Mutations in a minibinder for p-hydroxyphenylacetate 3-hydroxylase reductase

The target, from the reductase component of Pseudomonadota p-hydroxyphenylacetate 3-hydroxylase: MTDVSSAMPAQEDEARQFRRTLAMFATGVAVITSERADGSPIGITVASFNSVSLDPPLVLFSVDRRCLSLDDLRAARRYTVNVLDESQRETSNRFATARGNKWDGVSFAGEGVGRLPGALAAFECESHAQHDGGDHVIFVGRVVRHAARHDGRPLIFFGGRYCSLDTTPVAA

The starting 69-residue binder: MTREEIIELLFDRIDEAAEEYPDDHLEQADRAEDALREIKEDPELDVDEDLDKELKKIIISFLLIVDNI

Predicted complex (target, then binder):
Amino acid sequence: MTDVSSAMPAQEDEARQFRRTLAMFATGVAVITSERADGSPIGITVASFNSVSLDPPLVLFSVDRRCLSLDDLRAARRYTVNVLDESQRETSNRFATARGNKWDGVSFAGEGVGRLPGALAAFECESHAQHDGGDHVIFVGRVVRHAARHDGRPLIFFGGRYCSLDTTPVAA
Amino acid sequence: MTREEIIELLFDRIDEAAEEYPDDHLEQADRAEDALREIKEDPELDVDEDLDKELKKIIISFLLIVDNI
């Protein structure tokens, strides 16, 4: 067990406990891709993707207000939600950090900044709404095109770890 | 230490955490926050309000998966 080297403030300890409780809700992992006004690409890893509505077809995700790409994403008219396959842990890590050239060696399917190759599913969105989420911005996207692969398995985030999905049915 | 050296110290600590806990992103986040607190509490390091804000931005930019839950 790693030793705690200094006293932690109570507010910081509460935030760590909250993150651990949140992590008990298993999610998929997605990368939000888009394009800046100058044509340069945006990519942000999230575990906050969820559905909103079937009619109109709406999805959501949230992004921390301190994210370096946030202002460019807020200005974007379009973005794609790329639901990651279990083989795409390196893709998730690439877009979860500010380090390096995120886009070195990355290719896209179709025109412009769109779907990441190998994604389990993709939702191409027009920006529909944005809402204050405290220290996050909630993005609501109107889905204009979507696709899924039926031959893959999702990359899962649970307990702060990347996991694979066991598809064995739970007994009734 | 200079401003730049303090920033590099934070990156070194983040890298150490990723090497020690490569699969535990919650632990990596905790270690990054510990590093920031220890840097701010070190009386030999001059961390003013502007540097504190920059160091906090570095942490969030580095560990987006944990903060974008």

The site includes an arginine-rich target helix (R16, R19, R20), strands bearing T45, D64 and F157, and loops around C67 and A98. Every structure and binding effect here is computed, not measured. Each trial is compared with the parent sequence, the best design so far. Target residues are always marked as such.

Problem 1. E20 has no steady contact. D67 forms a salt bridge with target R19 but lies near target D64. Up, down, or flat: predicted binding after E20Q and D67Y?

Solution. Far up, and both mutations enter the parent sequence. Y67 loses the salt bridge but keeps its backbone hydrogen bond to target H136, while K57, S61 and F62 gain contacts. Relief of repulsion from target D64 may contribute, though neither mutation is tested alone.

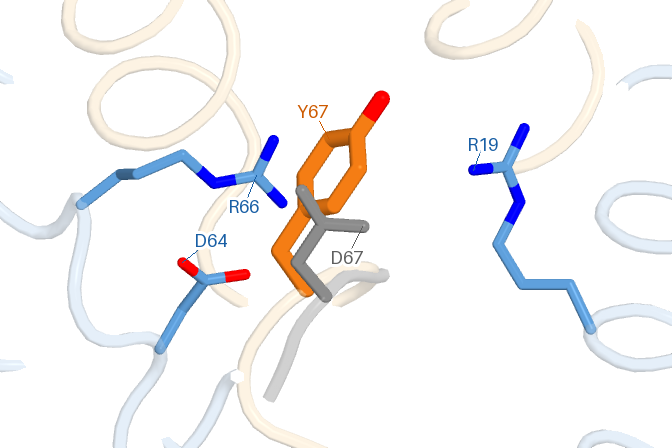
D67Y near target R19, D64 and R66, with the old side chain gray, the new one orange and target residues blue. Each close-up shows one of several predicted models, with close polar atoms joined by dashes; some don't hold up in repeat predictions, and the text doesn't count them.

Problem 2. The terminal I69 rests against target L22, and its backbone bonds to target S62 and H136. Is the I69A variant expected to keep, gain or lose binding?

Solution. Likely to keep it, and the parent sequence stays. Alanine only grazes target A47 and S48, suggesting that isoleucine's packing adds little.

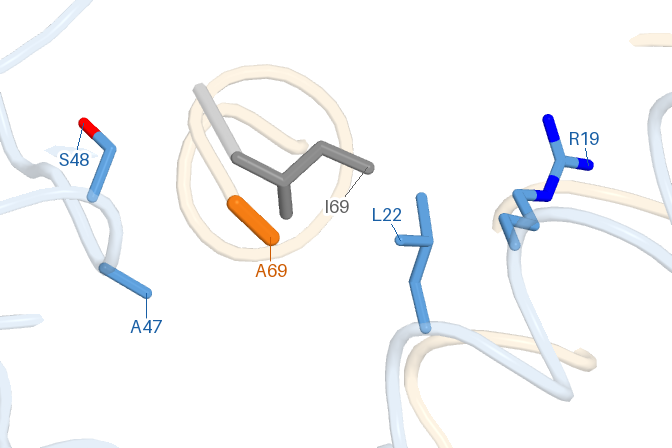
I69A with target R19, L22, A47 and S48.

Problem 3. S61, in helix 3, touches target L68 and hydrogen-bonds to the backbones of target L68 and A98. Does S61N damage the interface?

Solution. No, it likely benefits binding, and it is carried forward. Asparagine keeps those contacts, touches target C67 and bonds to the backbone of target R66. Its longer amide side chain apparently spans this loop better than a hydroxyl.

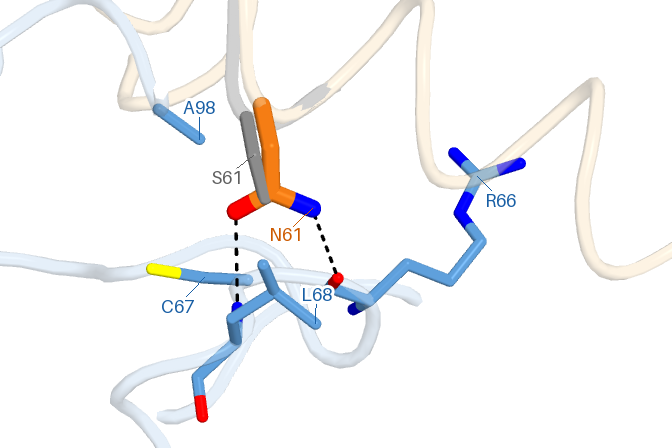
S61N with target R66, C67, L68 and A98.

Problem 4. D24, in the loop before helix 2, forms a salt bridge with target R161. Does D24P make the binder less effective?

Solution. Yes, it is predicted to be far less effective and is dropped. The variant cannot be placed reliably, so its contacts are unknown. Proline removes the charge and restricts the backbone, and either could matter.

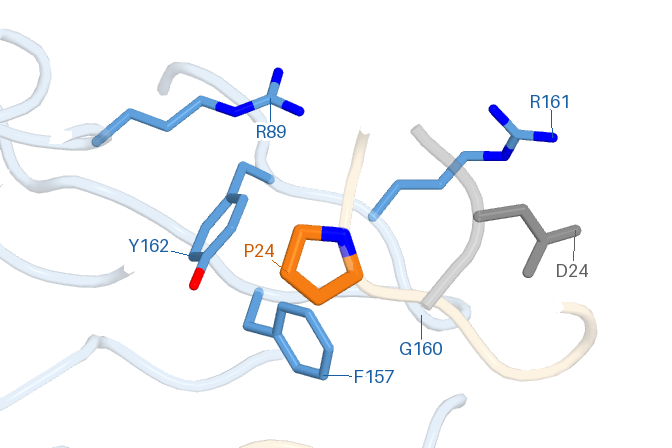
D24P laid onto the parent's pose, with target R89, F157, G160, R161 and Y162.

Problem 5. In helix 3, I60 touches target D64 and R66, and F62 touches target A98 and R99. The I69 backbone bonds to target S62 and H136. Are I60V, F62N and I69R tolerated without loss of affinity?

Solution. Yes, predicted affinity even improves, and all three join the parent sequence. V60 keeps the same neighbors, N62 bonds to the backbone of target A98, and R69 to the backbones of target L22 and F25. Polar groups pairing with backbone may explain the gain, but no single mutation can be credited.

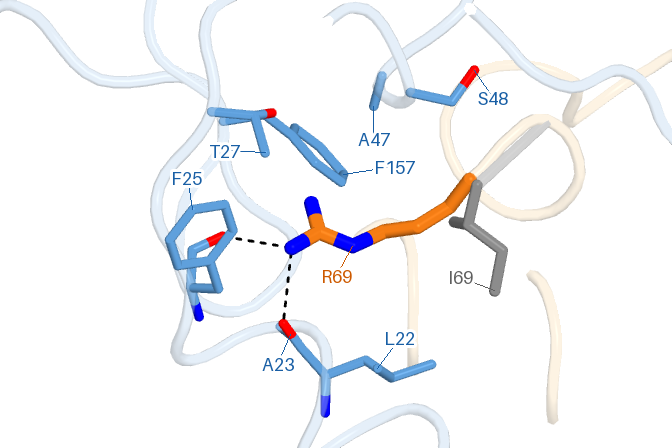
I69R with target L22, A23, F25, T27, A47, S48 and F157.

Problem 6. L63, in the binder's tail, pairs backbone to backbone with target A96. Is L63S likely to hurt the interaction?

Solution. No, the modelled interaction stays about the same, and the parent sequence is retained. Serine keeps the bond, which needs no particular side chain.

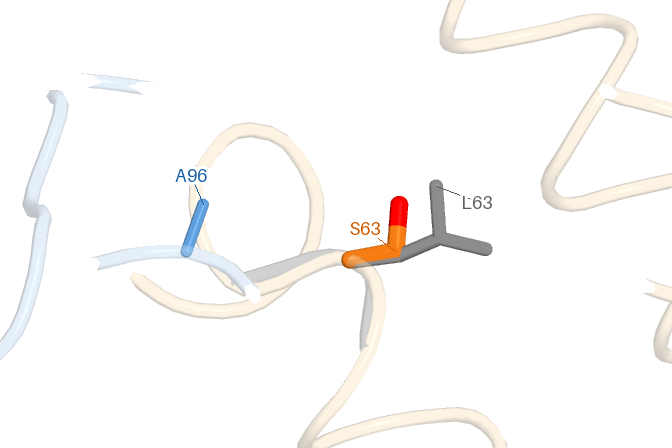
L63S beside target A96.

Problem 7. D30, in helix 2, forms salt bridges with target R16, R19 and R20. Up, down, or flat: binding after D30E?

Solution. Flat in the prediction, so D30 stays. Glutamate bridges only to target R20 but still lies against target R16. The contacts do not explain why the lost bridges cost so little.

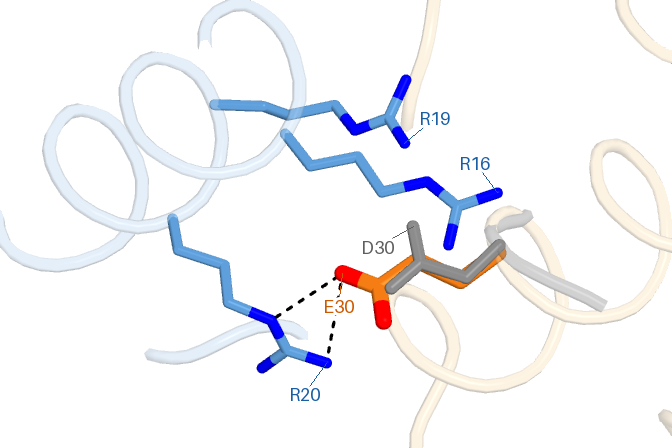
D30E with target R16, R19 and R20.

Problem 8. L26, in helix 2, nestles against target R19, R20 and G160, and N62 bonds to the backbone of target A98. Should a variant with L26H and N62W keep, gain or lose binding?

Solution. It is expected to lose binding and is set aside. H26 has the same neighbors, while W62 trades its hydrogen bond for packing against target T97 and R99. Either that trade or a polar ring in leucine's place could be responsible.

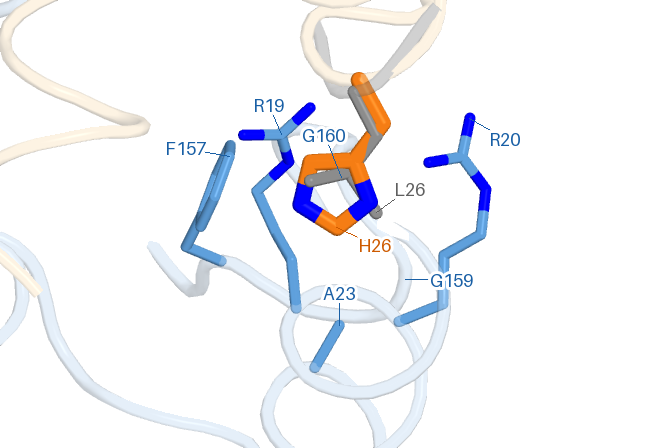
L26H with target R19, R20, A23, F157, G159 and G160.

Problem 9. R37, in helix 2, touches target M8 and pairs with target E12. N61 bonds to the backbones of target R66 and L68, and Y67 leans on target D64. Do R37M, N61V and Y67F damage the interface?

Solution. Yes, predicted binding suffers, and none is kept. M37 loses the salt bridge, V61 cannot make side-chain hydrogen bonds, and F67 no longer rests on target D64. Nearby tail residues also lose packing. Trial 3 makes position 61 a plausible contributor.

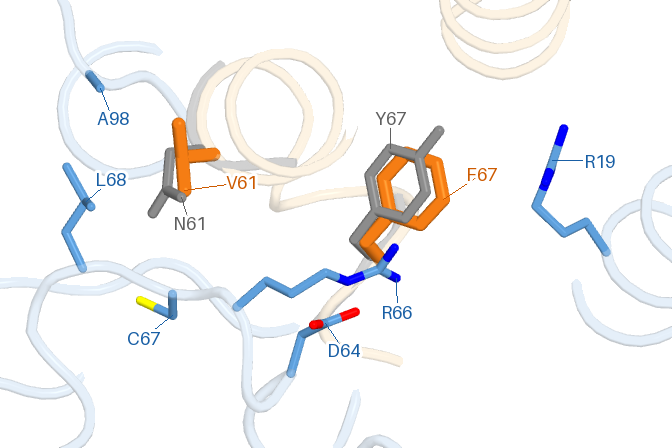
N61V and Y67F with target R19, D64, R66, C67, L68 and A98.

Problem 10. D15, in helix 1, forms a salt bridge with target R99, and K57, in helix 3, brushes target R66 and L68. Do D15E and K57Q make the binder less effective?

Solution. No, it is computed to be about equally effective, and the parent sequence stands. Both new residues make only glancing contact, so the salt bridge appears dispensable.

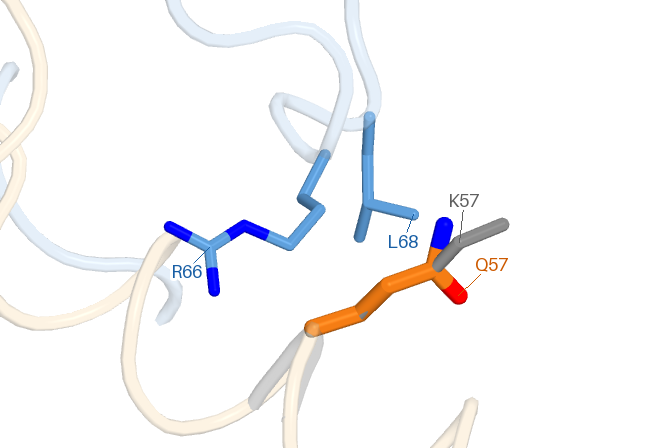
K57Q with target R66 and L68.

Problem 11. V66, in the tail, sits against target R19. Is V66Q tolerated without loss of affinity?

Solution. No, predicted affinity falls steeply, so V66 stays. Glutamine hardly reaches target R19, L63 loses its bond to target A96, and L64 shifts from target I44 and C67 to target F157 and Y162. The compact, branched valine may hold the tail in position.

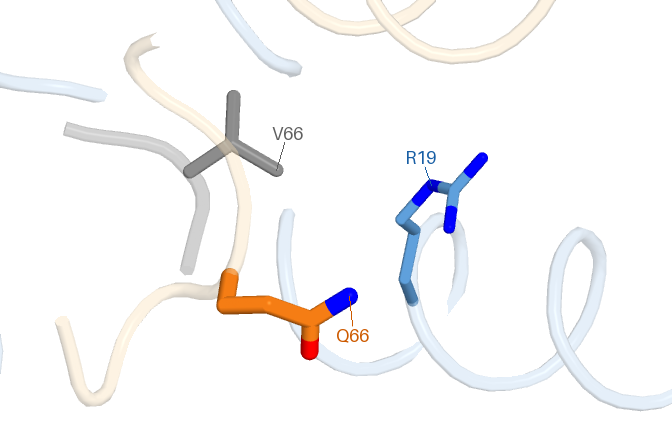
V66Q beside target R19.

Problem 12. F11, in helix 1, touches target R99, loop residue D23 pairs with target R89, and I58, in helix 3, has no steady contact. Are F11L, D23E and I58T likely to hurt the interaction?

Solution. No, the modelled interaction is much the same, and the parent sequence is unchanged. L11 and E23 preserve their predecessors' chemistry and contacts, which probably explains the tolerance. T58 stays clear of the target, and N62 loses its bond to target A98 without evident cost.

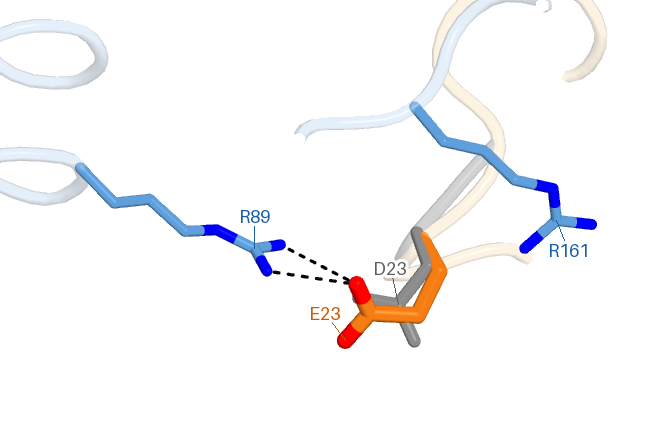
D23E with target R89 and R161.

Problem 13. K57 skims target R66 and L68, N62 bonds to target A98, and L64, in the tail, fits against target I44, C67 and A96. Up, down, or flat: binding after K57R, N62I and L64A?

Solution. Down in the prediction, so none is adopted. R57 bonds to the backbone of target R66 and I62 meets target T97 and R99, but A64 no longer reaches target I44 or C67. Lost hydrophobic packing is a plausible cause, though it is not isolated.

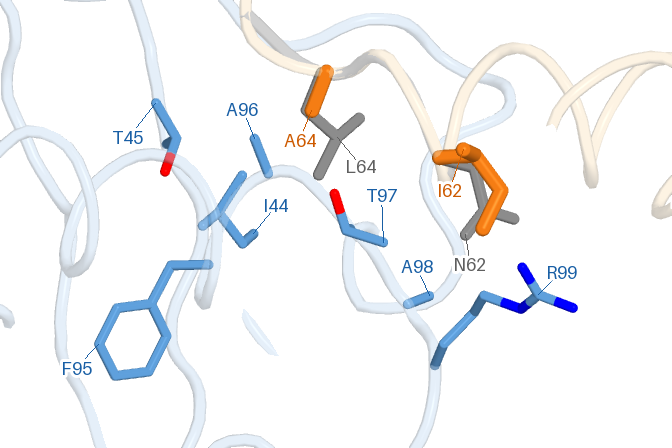
L64A and N62I with target I44, T45, F95, A96, T97, A98 and R99.

Problem 14. K57 lightly contacts target R66 and L68, and I65, in the tail, lies among target V29, T45, F157 and Y162. Should a variant with K57D and I65F keep, gain or lose binding?

Solution. It is expected to lose binding and is discarded. F65 exchanges target V29 and T45 for target N93 and A96, and D57 only grazes target R66. The ring may fit isoleucine's space poorly, although the charge reversal could also contribute.

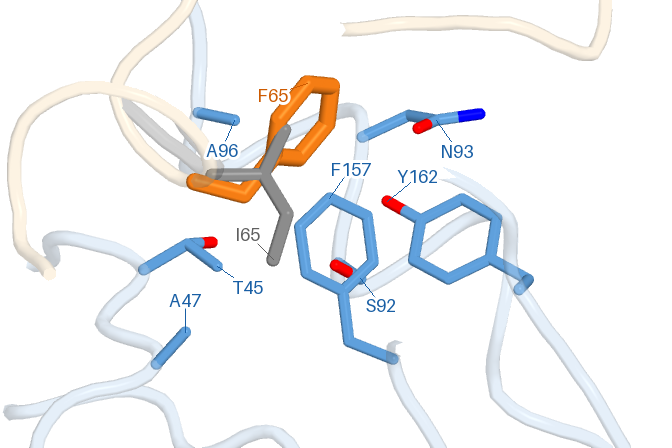
I65F with target T45, A47, S92, N93, A96, F157 and Y162.

Problem 15. K57 brushes target R66 and L68, whose backbones bond to N61. The binder's N68 bonds to the backbones of target T45 and D64. Do K57Q, N61S and N68Q damage the interface?

Solution. Yes, computed binding suffers, and the parent sequence remains. Q57 settles against target R66 and L68, and Q68 keeps asparagine's bonds, but S61 loses target R66 and C67. Reversing trial 3 is the likeliest cause, though the longer Q68 may share the blame.

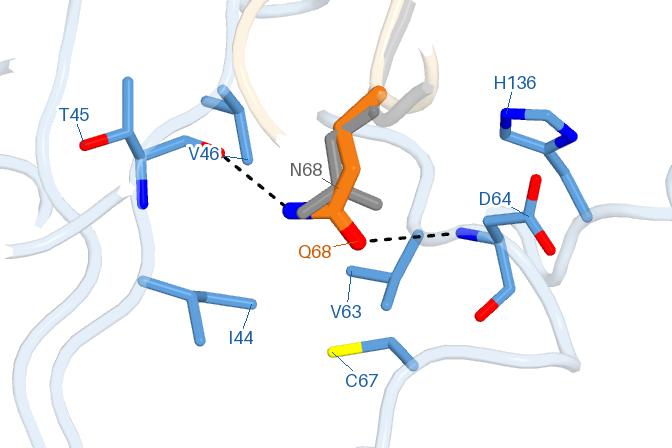
N68Q with target I44, T45, V46, V63, D64, C67 and H136.

The best design carries E20Q, I60V, S61N, F62N, D67Y and I69R, and is predicted to bind far better than the start: MTREEIIELLFDRIDEAAEQYPDDHLEQADRAEDALREIKEDPELDVDEDLDKELKKIIVNNLLIVYNR

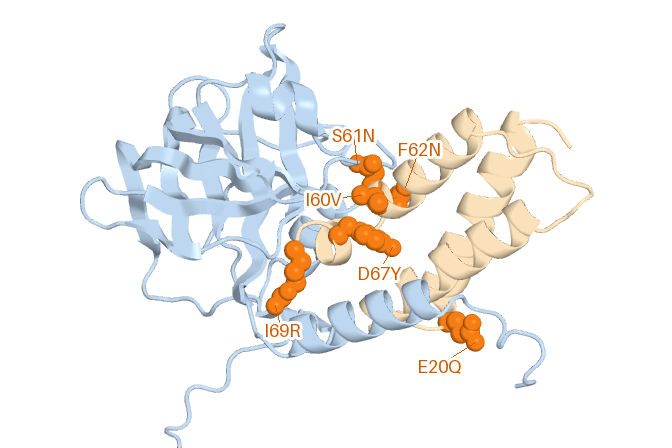
The final complex, with the target pale blue, the binder pale orange and side chains that differ from the start as orange spheres.

The predictions favor a binder whose third helix and tail combine hydrogen bonds to target backbone with snug aliphatic packing. Single mutations support asparagine at 61, valine at 66 and, in the earlier loop, aspartate at 24 facing target R161. Grouped mutations point less firmly to leucine at 26 and 64, isoleucine at 65, asparagine at 62, uncharged tyrosine at 67 and arginine at 69. The best design also keeps N68 against target backbone and the acidic side of helix 2 toward the target's arginines.

Positions 11, 15, 23 and 30 accept conservative changes, and 58 and 63 accept small polar residues. The predictions most strongly disfavor proline at 24 and glutamine at 66. More tentatively, they argue against an acid at 67, shrinking L64, or an aromatic ring at 65.